# Editing a minibinder against a HEAT repeat protein

The target is a HEAT repeat domain-containing protein from the Cyanobacteriota/Melainabacteria group: MSDYQSSFQSITDLIQGTAQSLKSKFDSFTFKLLVNGLKHEDYEAVVTSIEQLAKEKNPMAIPPLFFVYKAHPIVKAREKAWKAIEIIGDKAEVEKLTEGKETEDAVKALIQHYGNFKRN

The starting binder has 85 residues: MNFFEKFLYDFKDDKKMRLFAKVFKKLVKKAKSTNLPTEWKKFRKSDEKKELEKELSDFSEDQKELVLRQLKLMLKDYLREKKKQ

Here is the predicted structure of the unmutated complex.
């Protein structure tokens, strides 16, 4: 397992821990499959998941997409992840929540904001 | 454990995921014996594909295609990772 995939797995575990108390359609098979697809290091593979998550407009995708944006080894994949975030969420709000934070702390802040049903 | 193996284990209680995992594991075994392109081509015409699509009958055609595309990509990455070992 690569350094990227290992780091992504720790974010996935954090997302699952927070989302377990949520009863929503966002726990569907398709969403889980797409989020797992963000672990692909291969450009074509990861971009396939990024583009479909943007199309589904599921706010719970913003935390894992932000991790792709910050950590994916391929520059173009990082750019695509940011674009997907802009499509799904509020660019200004994401920037505010993540400003000055290390990647893991930024992802935690995003999980708190976008993983809460009352706010979506 | 490979991240795809962990993903399949973490969602083992989902009926769609159980069938997806079954198909994934079967294709891994077949592709190790031959190659992925050959076995993928056979799979696309197989009863296993039909069974998977029947379990996904509540999905749109675009969503079913997405599932099959992800299955192929996961197989490709898994087999490439195993060759490095």
């Amino acid at each position: 397992m690569s350094d990227y995939q290992s780091s992504f797995q720790s974010i996935t575990d954090l997302i699952q821990g927070t989302a377990q108390s949520l009863k929503s359609k966002f726990d569907s098979f398709t969403f889980k499959l797409l989020v797992n697809g963000l672990k692909h290091e291969d450009y074509e593979a990861v971009v396939t998941s990024i583009e479909q998550l943007a199309k589904e407009k599921n706010p719970m995708a913003i935390p894992p997409l932000f991790f792709v944006y910050k950590a994916h080894p391929i520059v173009k994949a990082r750019e695509k992840a940011w674009k997907a975030i802009e499509i799904i969420g509020d660019k200004a709000e994401v920037e505010k929540l993540t400003e000055g934070k290390e990647t893991e702390d930024a992802v935690k802040a995003l999980i708190q904001h976008y993983g809460n049903f009352k706010r979506n | 454990m490979n991240f795809f193996e962990k993903f399949l284990y973490d969602f083992k209680d989902d009926k769609k995921m159980r069938l997806f995992a079954k198909v994934f594991k079967k294709l891994v075994k077949k592709a190790k014996s031959t190659n992925l392109p050959t076995e993928w081509k056979k799979f696309r015409k197989s009863d296993e594909k039909k069974e998977l699509e029947k379990e996904l009958s509540d999905f749109s055609e675009d969503q079913k295609e997405l599932v099959l595309r992800q299955l192929k990509l996961m197989l490709k990455d898994y087999l490439r990772e195993k060759k490095k070992q």

The site is mostly helical. Target Phe29, Leu33 and Leu34 form a hydrophobic patch, with polar and charged residues nearby, including Lys32, His40, Glu41 and Glu56. The binder approaches with helices 1, 2 and 5, and every edit is to the binder. Structures and outcomes here all come from computation, with nothing measured in an assay.

## Step 1: Lys16 to Phe

Lys16, in helix 2, lies against target Phe29. Predicted affinity following the edit turns out lower. The model cannot place the variant reliably, so contacts offer no explanation, and the starting design remains the current lead.

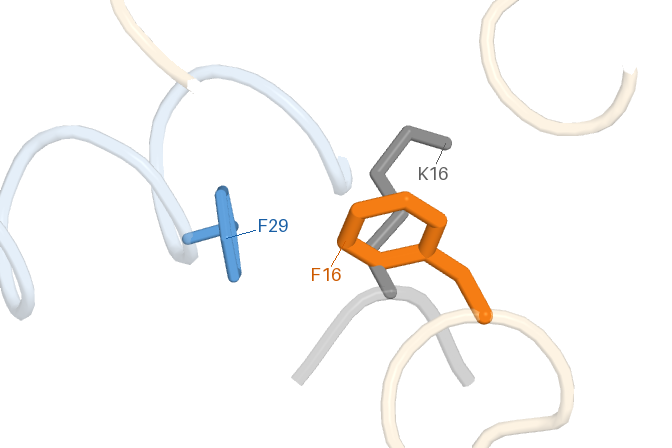
Lys16 to Phe beside target Phe29, with the old side chain gray, the new one orange and target residues blue. Here and below, any dashes link polar atoms that lie close in one sampled model; the text follows the consensus of the predictions, so the two can differ.

## Step 2: Phe7 to Gln, Gln63 to Tyr

Phe7, in helix 1, touches target Lys32, Leu33 and Asn36, while Gln63, in helix 5, has no steady partner. Under these edits, modelled binding is worse. The binding position becomes uncertain, and either edit could be responsible.

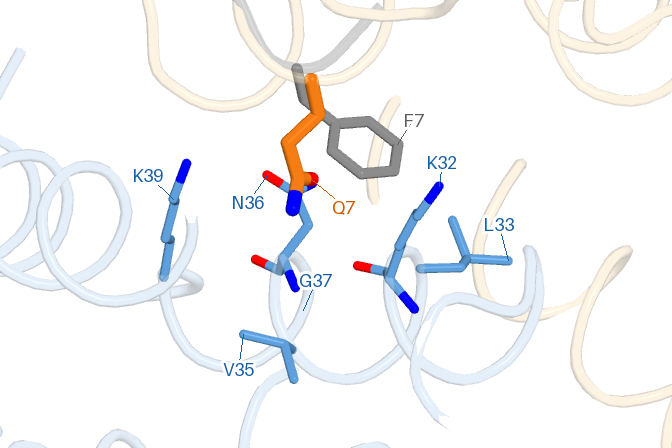
Phe7 to Gln, overlaid on the earlier pose, near target Lys32, Leu33 and Asn36.

## Step 3: Val67 to Ser

Val67, in helix 5, rests on target Phe29 and Leu33. Next to the current lead, the variant is predicted to bind worse. No dependable pose emerges, but a small hydroxyl side chain is probably a poor partner for these greasy residues.

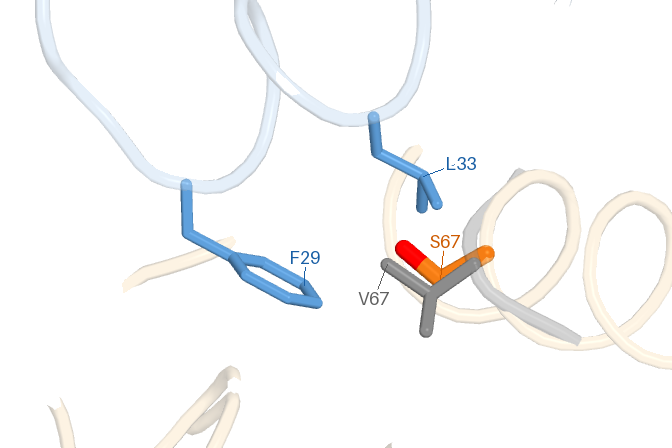
Val67 to Ser, overlaid on the earlier pose, with target Phe29 and Leu33.

## Step 4: Phe7 to Leu, Gln70 to Asn

Phe7 covers target Lys32, Leu33 and Asn36. Gln70, in helix 5, touches target Leu33 and hydrogen-bonds to Ser49. Here's how this variant comes out: it is expected to bind worse. Both side chains are smaller, but without a trustworthy pose we cannot say which contacts suffer.

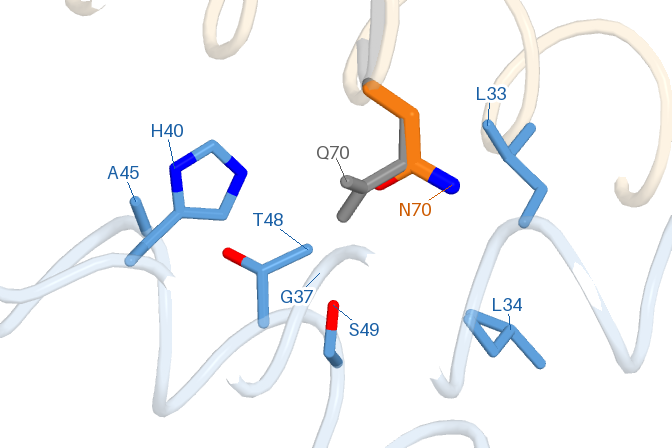
Gln70 to Asn, overlaid on the earlier pose, near target Leu33 and Ser49.

## Step 5: Phe7 to Leu

Now the residue over target Lys32, Leu33 and Asn36 changes alone. Predicted affinity is lower, and the placement is again unreliable. In the starting design, leucine apparently cannot replace the broad ring. This edit could therefore account for step 4 without Asn70.

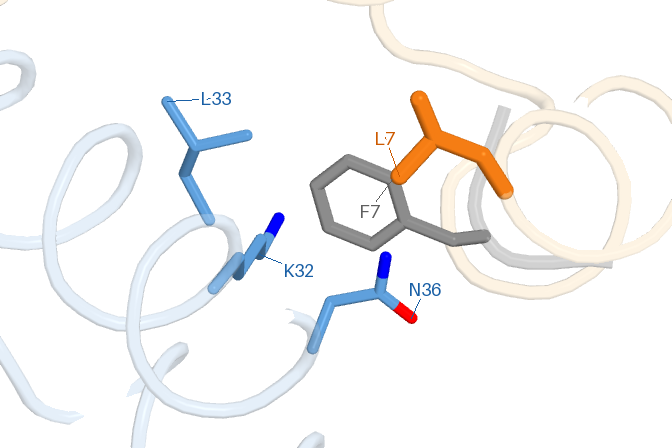
Phe7 to Leu beside target Lys32, Leu33 and Asn36.

## Step 6: Gln63 to Arg

Gln63 makes no lasting contact with the target. With arginine there, computed binding is better. Arg63 lies along target Thr30, hydrogen-bonds to it and forms a salt bridge with Glu56, while binder Phe59 picks up target Asp27. Length and positive charge likely let it reach partners that glutamine misses. This becomes the current lead.

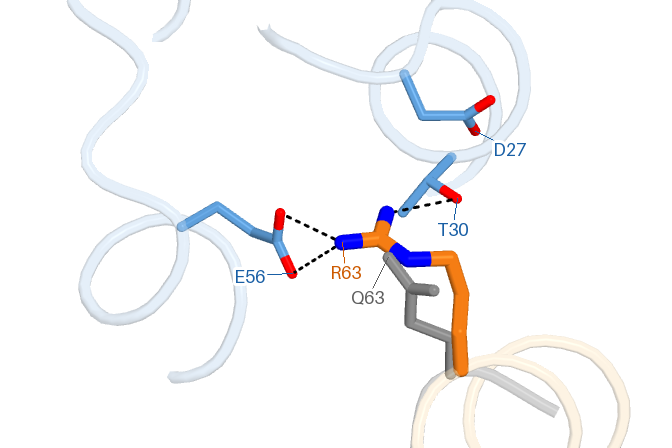
Gln63 to Arg among target Asp27, Thr30 and Glu56.

## Step 7: Phe3 to Asp, Arg63 to Thr, Leu66 to Asn

Phe3, in helix 1, touches target Met1, Gln5 and Lys39. Arg63 holds target Thr30 and Glu56, and Leu66, in helix 5, meets target Leu34 and Gln52. Against the current lead, the variant is predicted to bind worse. Asp3 shifts to target Gln9, while Thr63 and Asn66 only graze the surface. Lost packing and the missing Glu56 bridge plausibly outweigh gains elsewhere, including a bridge from binder Lys76 to target Asp42.

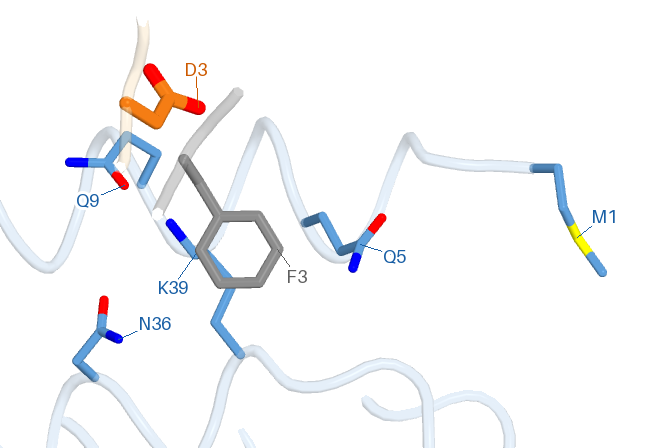
Phe3 to Asp near target Met1, Gln5, Gln9 and Lys39.

## Step 8: Phe3 to Gln, Phe20 to Tyr, Val67 to Leu

Phe3 sits by the target's N-terminus, while Phe20, in helix 2, shares target Phe29 and Leu33 with Val67. This variant is expected to bind far worse. The model finds no convincing arrangement. The hydrophobic patch may resent extra bulk or a hydroxyl, though no edit is isolated.

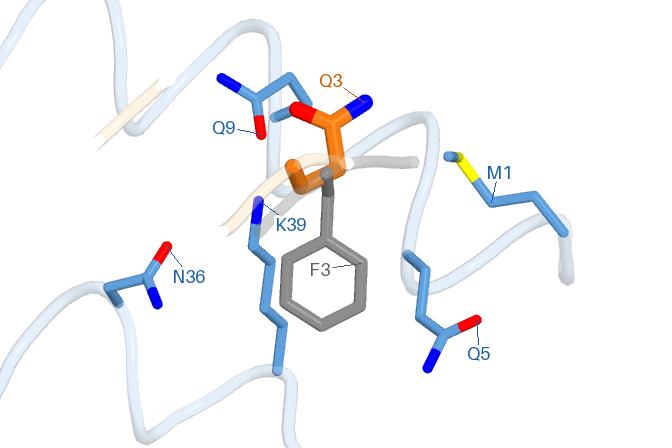
Phe3 to Gln near target Met1, Gln5 and Lys39.

## Step 9: Leu66 to Phe, Met74 to Thr

Leu66 contacts target Leu34 and Gln52, and Met74, in helix 5, brushes target Leu33, Asn36 and His40. Predicted affinity following these edits turns out lower. Phe66 spreads onto target Leu33, Thr48 and Ser49 as well, while Thr74 keeps only a faint touch on His40. The broader contact brings no net gain, and the cause is unclear.

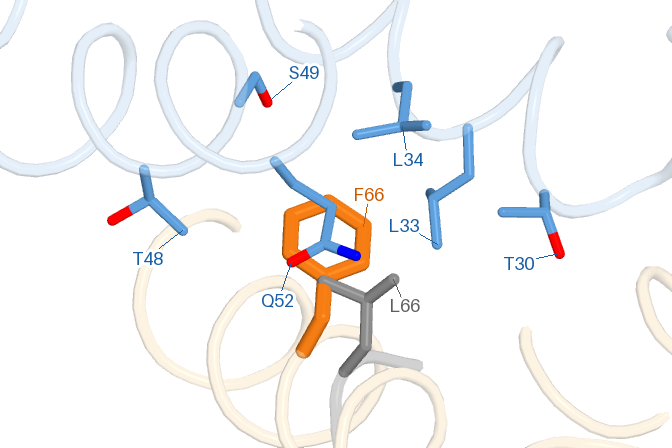
Leu66 to Phe among target Leu33, Leu34, Thr48, Ser49 and Gln52.

## Step 10: Asp14 to Trp, Met74 to Phe

Asp14, in a loop, just reaches target Phe29, and Met74 skims target Leu33, Asn36 and His40. Under these edits, modelled binding is far worse. Trp14 finds no steady partner, although Phe74 settles against target Leu33, Asn36, Gly37 and His40. The contacts don't explain so large a drop; tryptophan might disturb the loop.

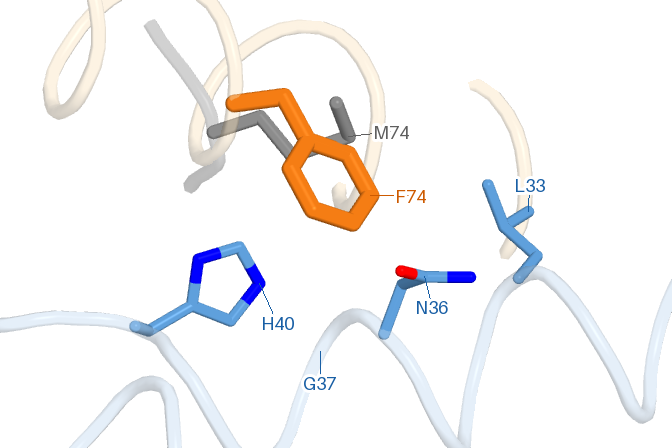
Met74 to Phe beside target Leu33, Asn36, Gly37 and His40.

## Step 11: Met17 to Glu, Met74 to Tyr

Met17, in helix 2, leans on target Phe29, and Met74 is only loosely engaged. Next to the current lead, the variant is predicted to bind better. Glu17 keeps Phe29 and adds a salt bridge to target Lys32. Tyr74 fits against target Leu33, Asn36 and His40 and hydrogen-bonds to the backbone of Leu33 and Gly37, which phenylalanine's side chain cannot do. Either edit may supply the gain, and both are carried forward.

The surroundings shift too. Binder Phe11 gains target Phe29 and Leu33, Phe7 leaves target Lys32 and Leu33, and Gln70 loses its bond to target Ser49.

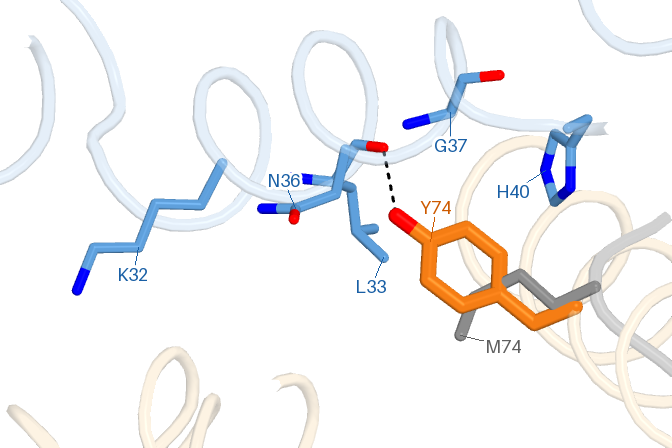
Met74 to Tyr beside target Leu33, Asn36, Gly37 and His40.

## Step 12: Asp10 to Leu, Asp77 to Ser

Asp10, in helix 1, makes a backbone hydrogen bond to target Lys32. Asp77, in helix 5, touches target His40 and bonds to the Glu41 backbone. The prediction here is that the variant binds about the same. Leu10 keeps the backbone bond and reaches target Gln16, and Ser77 hydrogen-bonds to His40. The exchanges may simply balance, and neither is kept.

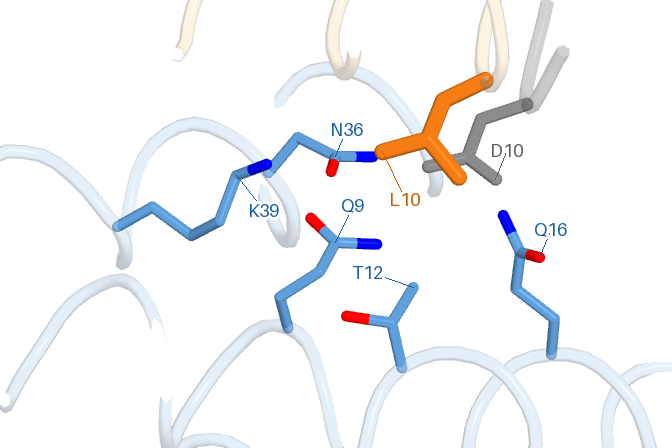
Asp10 to Leu near target Gln9, Gln16, Asn36 and Lys39.

## Step 13: Phe11 to Glu, Phe20 to Gly

Phe11, in a loop, covers target Phe29, Lys32 and Leu33, and Phe20 also contacts Phe29 and Leu33. Computed affinity turns out far lower, with no credible placement. Removing both rings probably strips the patch of its cover, and glycine may also destabilize helix 2.

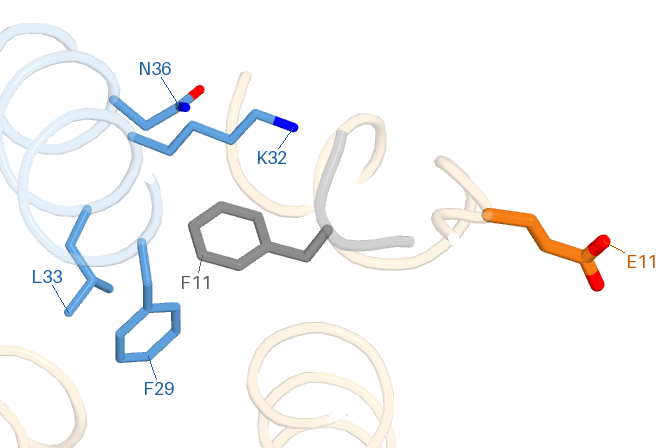
Phe11 to Glu, overlaid on the earlier pose, with target Phe29, Lys32 and Leu33.

## Step 14: Gln70 to Met, Lys84 to Arg

Gln70 now rests against target Leu33 and Leu34, and Lys84, near the end of helix 5, forms a salt bridge with target Glu41. Under these edits, predicted binding is better. Both new residues keep those partners, and binder Arg69 gains a hydrogen bond to target Thr48. Methionine likely suits the leucines better than an amide that has lost its Ser49 bond, though Arg84 may contribute. Both join the current lead.

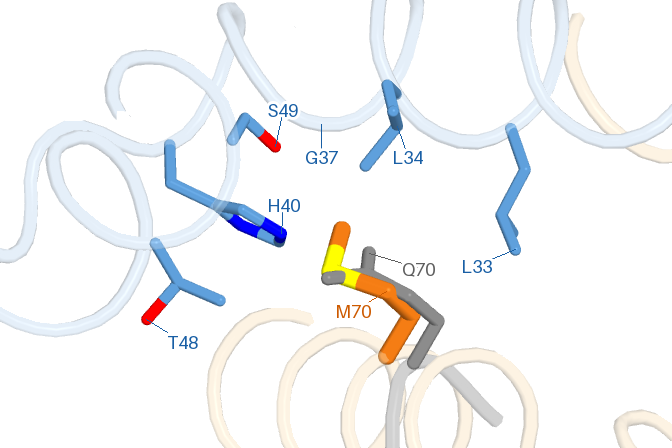
Gln70 to Met near target Leu33, Leu34, Thr48 and Ser49.

## Step 15: Leu66 to Ile, Val67 to Ile

Leu66 meets target Leu34 and Gln52, and Val67 meets target Phe29 and Leu33. The variant is predicted to bind about as well as the current lead. Ile66 loses Leu34, while Ile67 keeps both partners, perhaps because it shares valine's branching near the backbone. The current lead stands.

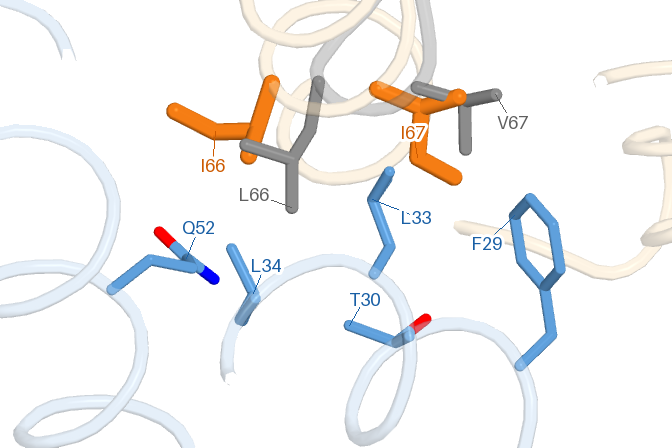
Leu66 to Ile and Val67 to Ile against target Phe29, Leu33, Leu34 and Gln52.

## Step 16: Glu17 to Arg, Leu66 to Met, Leu73 to Met

Glu17 touches target Phe29 and pairs with Lys32. In helix 5, Leu66 contacts target Leu34 and Gln52, and Leu73 target Ala45 and Thr48. This variant is expected to bind far worse. The methionines keep the leucines' partners, but target Lys32 loses its bridges to both binder position 17 and Asp13. Charge reversal beside that lysine is the likeliest cause, though it is not tested alone.

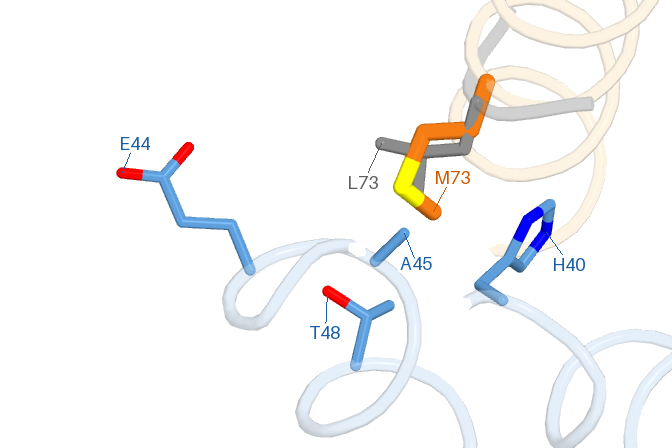
Leu73 to Met near target Ala45 and Thr48.

## Step 17: Phe7 to Val, Asp77 to Glu, Glu81 to Gln

Phe7 by now has no steady target contact. Asp77 hydrogen-bonds to target His40, and Glu81, in helix 5, grazes target Met1 and Gln5. Predicted affinity following these edits turns out higher. Glu77 and Gln81 both hydrogen-bond to target Gln5, although Glu77 also comes near the like-charged Glu41. Binder Asp10 gains a salt bridge to target Lys39. Val7 stays off the target, so the ring needed earlier seems dispensable, perhaps because Phe11 covers its former partners. The credit cannot be divided, and all three edits are kept.

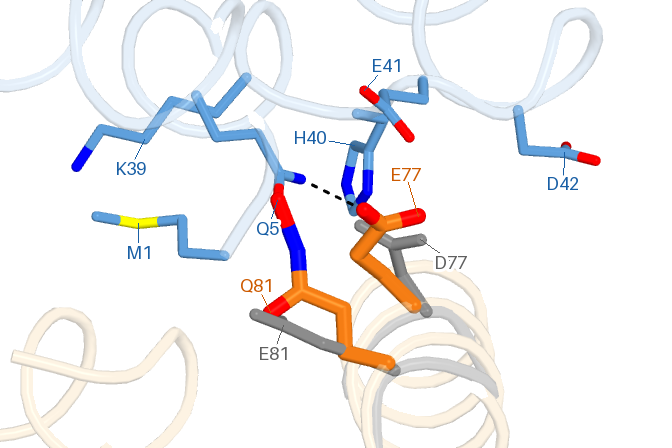
Asp77 to Glu and Glu81 to Gln near target Met1, Gln5, His40 and Glu41.

## The final design

Step 17 gives the best design overall: MNFFEKVLYDFKDDKKERLFAKVFKKLVKKAKSTNLPTEWKKFRKSDEKKELEKELSDFSEDRKELVLRMLKLYLKEYLRQKKRQ

It carries Val7, Glu17, Arg63, Met70, Tyr74, Glu77, Gln81 and Arg84. Its interface is modelled with confidence, and it is predicted to bind far better than the start.

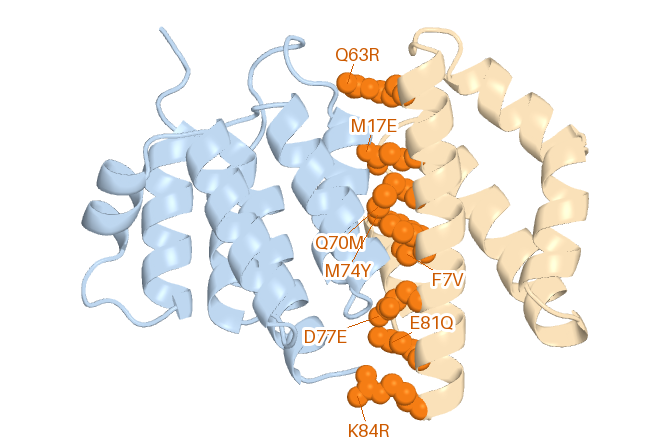
The final complex, with the target pale blue, the binder pale orange and side chains that differ from the start as orange spheres.

## What this target wants

The predictions favor hydrophobic cover for target Phe29, Leu33 and Leu34: phenylalanines at binder positions 11 and 20, valine or isoleucine at 67, leucine at 66 and methionine at 70. Tyrosine at 74 adds a ring that can also hydrogen-bond to the target backbone.

Around that patch, they favor complementary charges: binder Arg63 for target Glu56, binder Glu17 for target Lys32, and a basic residue at 84 for target Glu41. Long polar side chains at 77 and 81 reach target Gln5. Among the gains, only Arg63 is tested alone.

They argue against serine at 67, phenylalanine at 16, a positive charge at 17, and removing aromatic cover while it still contacts the target. Added bulk is no guarantee either, since variants that widen contact with phenylalanine at 66 or 74 are predicted to bind worse.